The target was a spore coat protein from Thermoflavimicrobium, or possibly one domain of it.

Target sequence: MEQLTQMELTHVEELLSMEALAVKKYKLYSEQCKEKEWIPLFQEAMNQHQQRIKQLINQLRKHDGKETRKH

Starting antibody Fv, numbered sequentially along each chain: VH: EVQLQESGPSLVKPSQTLSLTCSVTGDISRYRLRNWIRKFPGNKLEYMGYILSERFIIYNPSLKSRISITRDTSKNQYYLQLNSVTTEDTATYYCARDRNGDDAYYWGQGTTLTVSS VL: DVLMTQTPLSLPVSLGDQASISCRSSQSELLLFDFSVPEWYLQKPGQSPKLLIYKISNRASGVPDRFSGSGSGTDFTLKISRVEAEDLGVYYCFQDDFLSETFGAGTKLELK

Co-folded model of the target and the binder:
Amino acid sequence: MEQLTQMELTHVEELLSMEALAVKKYKLYSEQCKEKEWIPLFQEAMNQHQQRIKQLINQLRKHDGKETRKH
Amino acid sequence: EVQLQESGPSLVKPSQTLSLTCSVTGDISRYRLRNWIRKFPGNKLEYMGYILSERFIIYNPSLKSRISITRDTSKNQYYLQLNSVTTEDTATYYCARDRNGDDAYYWGQGTTLTVSS
Amino acid sequence: DVLMTQTPLSLPVSLGDQASISCRSSQSELLLFDFSVPEWYLQKPGQSPKLLIYKISNRASGVPDRFSGSGSGTDFTLKISRVEAEDLGVYYCFQDDFLSETFGAGTKLELK
């Protein structure tokens, strides 16, 4: 797959937006939470969502780079 | 090779909107992150934000109320707008395209913009 | 928000000296995100910033062995074993997790 279709790109953008919102949401939960035992769970959730953001962006870089070599 | 060049006015009055253009040559990528960074007098660097696409844009929270980053892929350009500027916005502005593994961003030369009455 | 606190802000040296620059991230942000470890950039006079170190200790392509990075938790260090004239400039630590990107305040490495 050397170039994403417009639909595929839209899906990736939607996934990125969802993951970014999830990071913000769990950050707020961890800041508001009074139960010390729950804080690590919210922090782990944030970390998992952040890793997916990194993975999605890195995949876009790989496919986008292939397209730029068609000269 | 990829080359980036900033352009725009060198002087803006307080309370106005700063507008800059980054022109990209040698690169037709659509999904690379396109960044704006500025360097203040005294050498402090500030990351301002990036655009991936019209639907996914990340801004520095300290600028979020004033900043807009847009792009025109048909011209291979992207843009910075910063509203309600003050003298504290005097800086050298850089555009940069995202990292490739252990390589740095591709950086523009920078353009100095002064905010003064 | 991640805050990157860099010390010292100015580091006068003689050629051949060792130099050491510290970067500390805010605990609440970086302790939550394993991948938010800092990178190091050098900006020489009249040039754009250049990546030196990524992922704590990996040297970027073309960076001499005299540059080394280390650190853990929230405390990170860049060392230059023998400063050369070409090493003068401003060093920045930088954090990038694709949602929050922050430079340290910079350390100017300059001759005494």

All structures and binding effects described here came from computation rather than measurement.

The first design, heavy I28M/R30L/Y31R in CDR-H1, was expected to reduce affinity. Heavy Tyr31 had lain against target Leu9, Leu60 and Asp64. Arginine kept Leu60 and formed a salt bridge with target Glu13, but gave up the other contacts, and positions 30 and 31 both lost their backbone hydrogen bonds to Asp64. The new charge pair apparently could not compensate, and the starting antibody remained the running best.

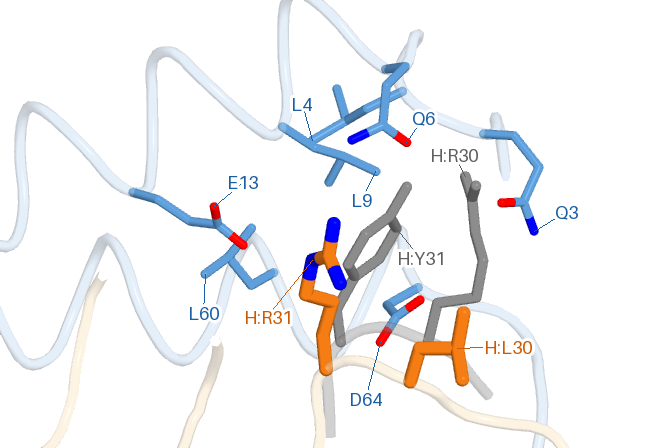
Heavy Y31R and R30L near target Leu9, Glu13, Leu60 and Asp64, with old side chains in gray, new ones in orange and target residues in blue. These views use one predicted model apiece and draw its polar contacts as dashes; a bond that most other predictions lack is treated as absent in the text.

With heavy L52G/D98E and light L99I, the modelled interface deteriorated severely, and no reliable binding arrangement emerged. Heavy Asp98 had formed a salt bridge with target Arg61, while light Leu99 had rested on target Ala20, Val23 and Ile53. Lengthening the acid or moving the leucine's branch point may have spoiled these fits, as may the flexibility of glycine in CDR-H2.

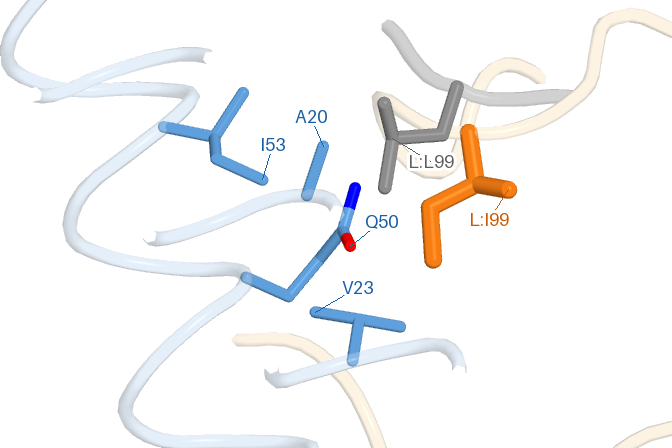
Light L99I overlaid on the earlier pose, beside target Ala20, Val23 and Ile53.

Heavy L33V/S53Y with light D34T was also expected to reduce affinity greatly. The antibody could no longer be placed with confidence. Heavy Leu33 had contacted target Ile57, and heavy Ser53 had hydrogen-bonded to Glu13 from a site that may have been too tight for a tyrosine ring.

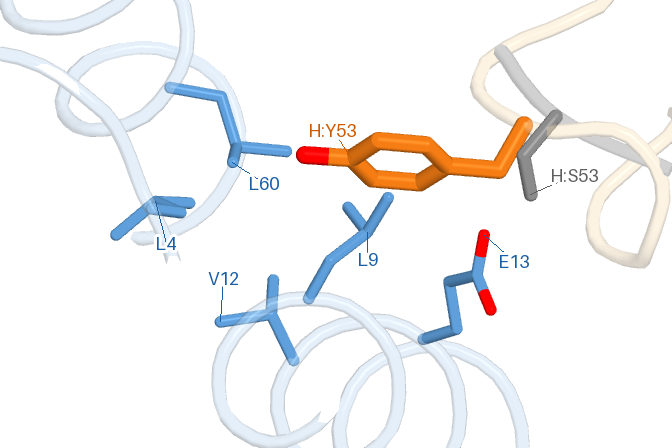
Heavy S53Y overlaid on the earlier pose, near target Leu9, Glu13 and Leu60.

Heavy S29R/L33A with light F35L left the modelled interface about as good as before. Heavy Arg29 settled against target Asp64, whereas heavy Ala33 no longer reached Ile57 and light Leu35 lost the phenylalanine's contacts with Gln50 and Gln51. Either those contacts were dispensable or the gain offset them. The substitutions were not retained.

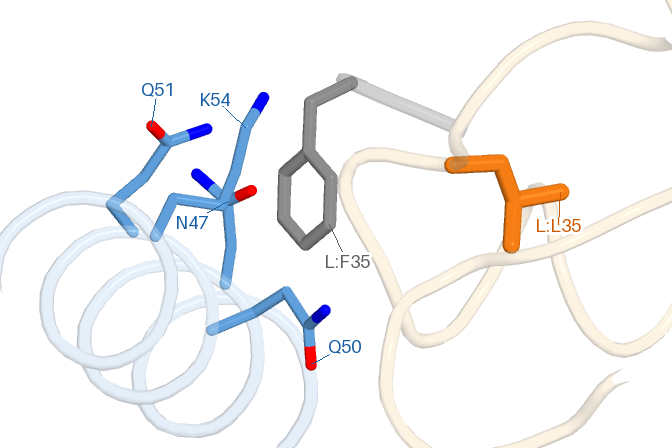
Light F35L near target Asn47, Gln50, Gln51 and Lys54.

After heavy Y31N/Y50D and light F98G, the modelled interface deteriorated sharply. No dependable complex was obtained. The design removed the aromatic rings of heavy Tyr31, heavy Tyr50 near target Ile57, and light Phe98, which had covered target Lys54, Ile57 and Arg61. The loss of so much nonpolar surface was a plausible cause.

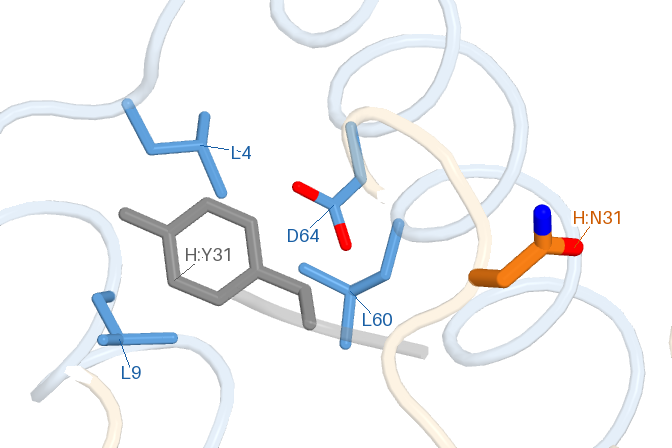
Heavy Y31N overlaid on the earlier pose, near target Leu9, Leu60 and Asp64.

Heavy R32H/S53T with light D97M was expected to enhance affinity, and became the running best. Heavy Thr53 preserved the hydrogen bond to target Glu13, while heavy His32 and light Met97 only grazed Arg61 and Gln50, respectively. The antibody shifted, bringing heavy Tyr31 against Arg61. Removing a positive charge near that arginine may have helped, although no substitution was tested alone.

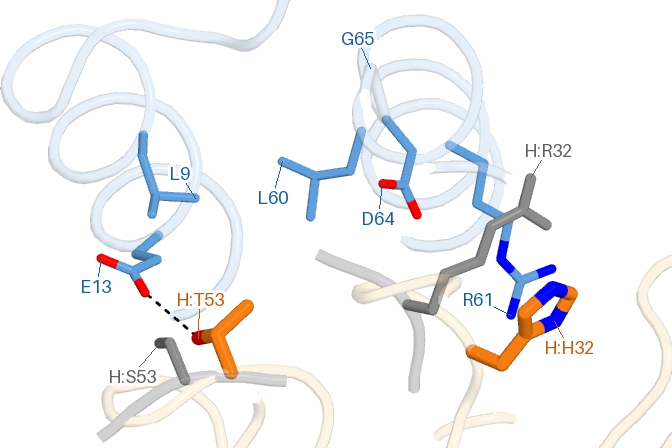
Heavy R32H and S53T near target Glu13, Leu60, Arg61 and Asp64.

A large reduction in affinity was predicted for heavy T53E/F56Y with light F35M. Heavy Glu53 replaced the hydrogen bond to target Glu13 with a probably repulsive pairing of acids. At heavy position 56, tyrosine kept Leu16 and Ala20 but exchanged Ser17 for Ile53. The pose moved, and light Met35 made none of the phenylalanine's contacts with Gln50, Gln51 and Lys54.

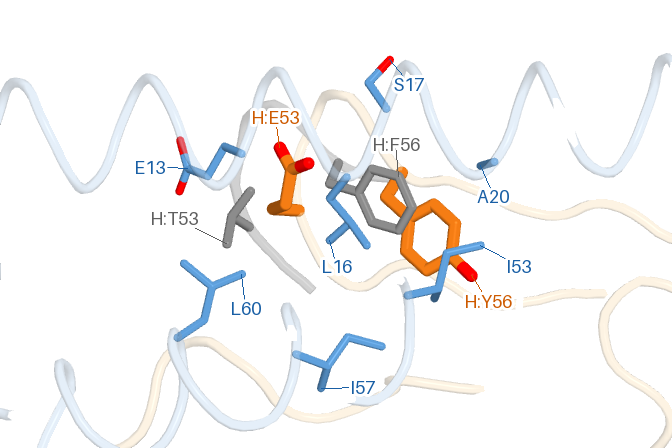
Heavy F56Y and T53E near target Glu13, Leu16, Ser17, Ala20 and Ile53.

The modelled interface deteriorated badly with heavy F56K and light F35H/F98S. Its geometry became uncertain. Heavy Phe56 had covered target Leu16, Ser17 and Ala20, a largely nonpolar patch ill suited to lysine. Serine at light position 98 was probably too small to replace a ring lying across target Ile53, Lys54 and Ile57.

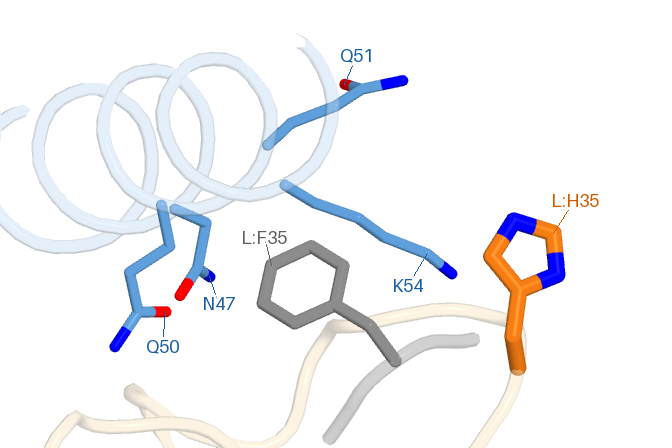
Light F35H overlaid on the earlier pose, near target Gln50, Gln51 and Lys54.

Heavy L52Q with light F33Y/F35N was likewise expected to reduce affinity substantially. The prediction did not settle on a trustworthy arrangement. In the running best, heavy Leu52 sat against target Ile57 and Leu60, where a polar amide would probably have fitted poorly. The light substitutions also altered the rings facing target Asn47, Gln50 and Gln51.

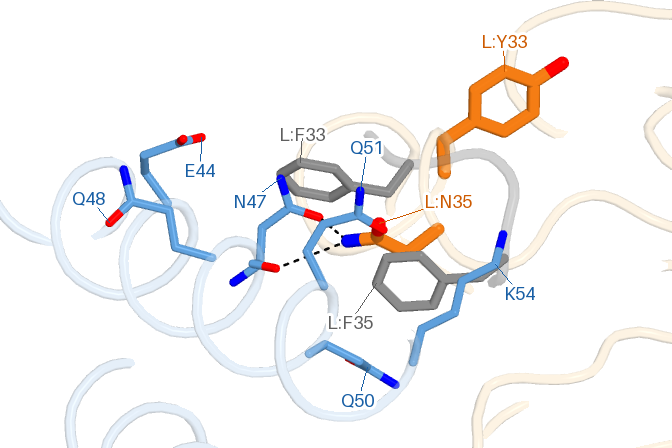
Light F35N and F33Y near target Asn47, Gln50, Gln51 and Lys54.

With heavy Y31F/L33E/R55S, the modelled interface deteriorated. Heavy Phe31 retained most of the tyrosine's contacts, and heavy Glu33 remained at the margin of target Ile57 and Arg61. Heavy Ser55, however, could not reproduce the arginine's salt bridge to Glu13, and the shifted pose drew heavy Leu52 away from Leu60. These losses seemingly outweighed a new salt bridge between light Asp1 and target Lys27.

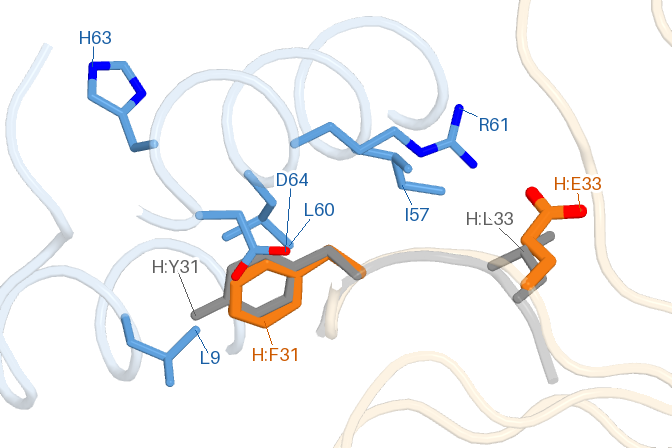
Heavy Y31F and L33E near target Leu9, Ile57, Leu60, Arg61 and Asp64.

Heavy R30E/L33V with light F33I was expected to reduce affinity markedly. Heavy Glu30 kept the backbone hydrogen bond to target Asp64 and added a salt bridge to Lys66, while the other substituted residues kept similar contacts. As the antibody shifted, though, heavy Tyr31 lost its packing and backbone hydrogen bond with Arg61. This may have contributed, but the contacts did not fully explain so large a decline.

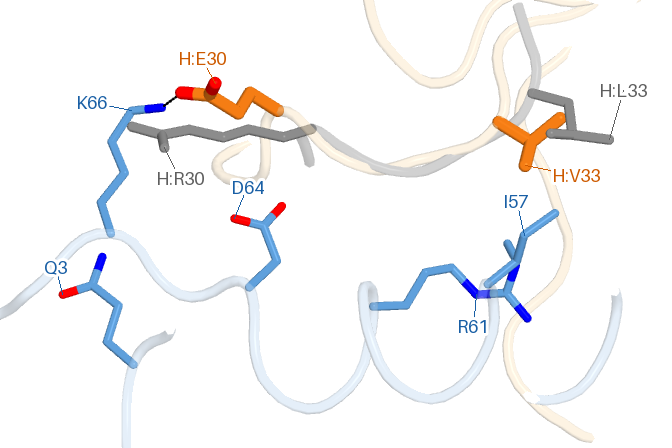
Heavy R30E and L33V near target Ile57, Arg61, Asp64 and Lys66.

Heavy L52K/R55H and light L32R caused a steep deterioration of the modelled interface. No credible binding mode remained. Lysine put a charge where heavy Leu52 had met target Ile57 and Leu60, and histidine, shorter and mostly neutral, was unlikely to maintain the salt bridge from heavy position 55 to Glu13.

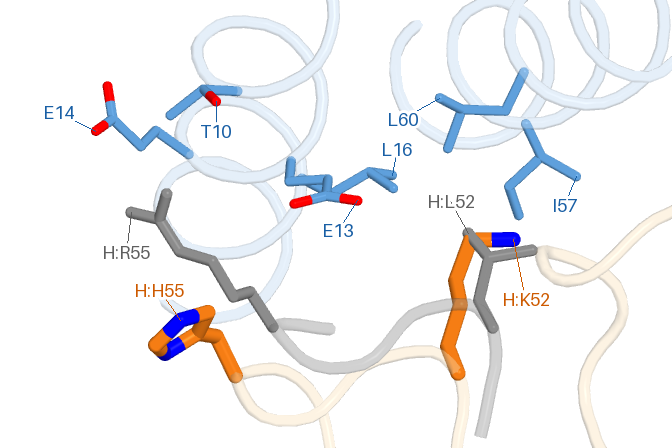
Heavy R55H and L52K near target Glu13, Leu16, Ile57 and Leu60.

Predicted affinity was essentially unchanged by heavy N100D with light E29L/F33D. Heavy position 100 lost its hydrogen bond to target Arg61, and light positions 29 and 33 lost contact with Gln43 and Asn47, respectively. These interactions therefore appeared to contribute little. The running best was kept.

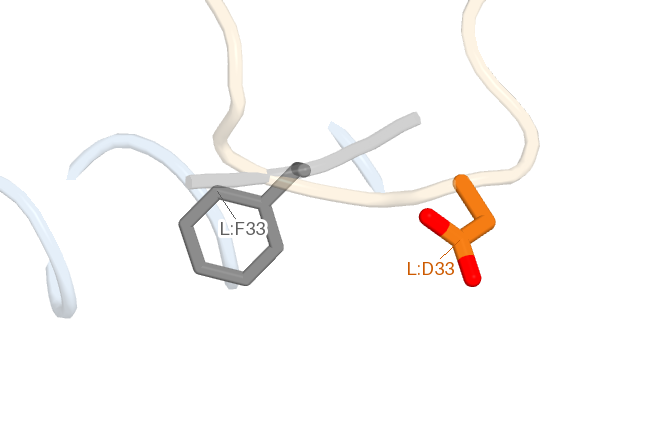
Light F33D, with the earlier binder overlaid on the new pose and no target residue close enough to be drawn.

The modelled interface improved with heavy S29K/D103A and light L32N, and all three were carried forward. Heavy Ser29 had hydrogen-bonded to target Glu67, whereas lysine lay along Asp64 and bonded to its backbone. A positive side chain plausibly suited this acidic stretch, and an unfavorable approach of heavy Asp27 to Glu67 also disappeared. Heavy Ala103 and light Asn32 made no persistent target contacts, so any contribution from them was probably indirect.

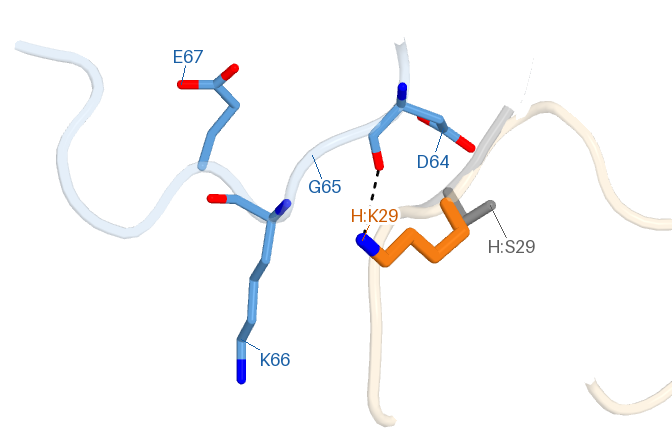
Heavy S29K near target Asp64, Gly65, Lys66 and Glu67.

Heavy Y105L with light F33N/F98H was expected to enhance affinity further, and became the running best. Light Phe98 had by then only brushed target Ile53. Histidine lay against both Ile53 and Lys54 and made a backbone hydrogen bond to Gln50. Light Asn33 relinquished the phenylalanine's contacts with Gln43 and Asn47, while light Gln27 gained contact with Met46 and hydrogen bonds to Asn47 and Gln50. Heavy Leu105 stayed clear of the target. The gain may thus have come from a closer, more polar fit of the light chain.

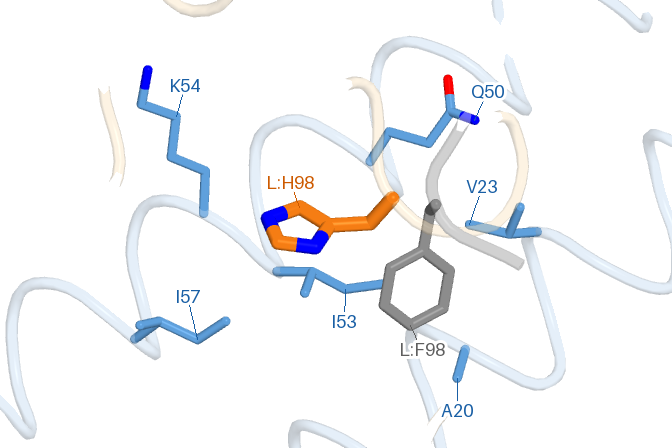
Light F98H near target Gln50, Ile53, Lys54 and Ile57.

The best design overall combined heavy S29K/R32H/S53T/D103A/Y105L with light L32N/F33N/D97M/F98H. Its interface was modelled with confidence, and its expected affinity was far greater than that of the starting antibody.

Final sequence: VH: EVQLQESGPSLVKPSQTLSLTCSVTGDIKRYHLRNWIRKFPGNKLEYMGYILTERFIIYNPSLKSRISITRDTSKNQYYLQLNSVTTEDTATYYCARDRNGDAALYWGQGTTLTVSS VL: DVLMTQTPLSLPVSLGDQASISCRSSQSELLNNDFSVPEWYLQKPGQSPKLLIYKISNRASGVPDRFSGSGSGTDFTLKISRVEAEDLGVYYCFQDMHLSETFGAGTKLELK

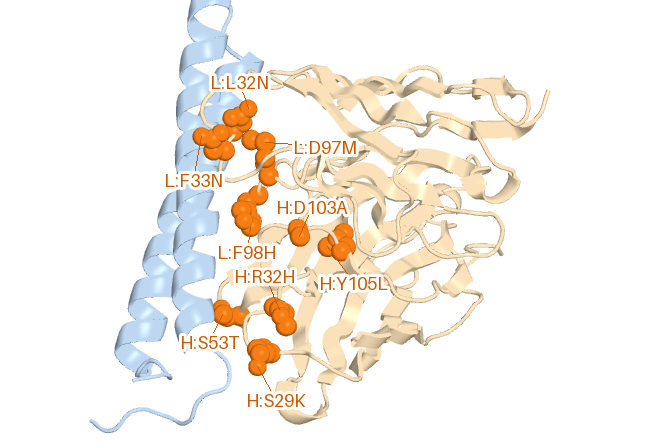
The whole final complex, with the target in pale blue, the binder in pale orange and side chains that differ from the start as orange spheres.

Because substitutions were always combined, the preferences at individual positions remained inferences. The predictions favored nonpolar cover of the target helices: heavy Tyr31 on Leu9 and Leu60, heavy Leu52 on Ile57 and Leu60, heavy Phe56 on Leu16 and Ala20, and light Leu99 on Ala20 and Val23. Target Glu13 was best served by a small hydroxyl side chain at heavy position 53 and arginine at 55, Arg61 by heavy Asp98, and Asp64 by heavy Lys29 and the CDR-H1 backbone. On the light chain, the predictions favored a ring such as histidine at position 98 and hydrogen-bonding partners for target Gln43, Asn47 and Gln50, with no need for an aromatic residue at 33. They disfavored designs with bulk or negative charge at heavy position 53, glycine or polar residues at heavy 52, very small residues at light 98, or new salt bridges gained at the expense of established packing.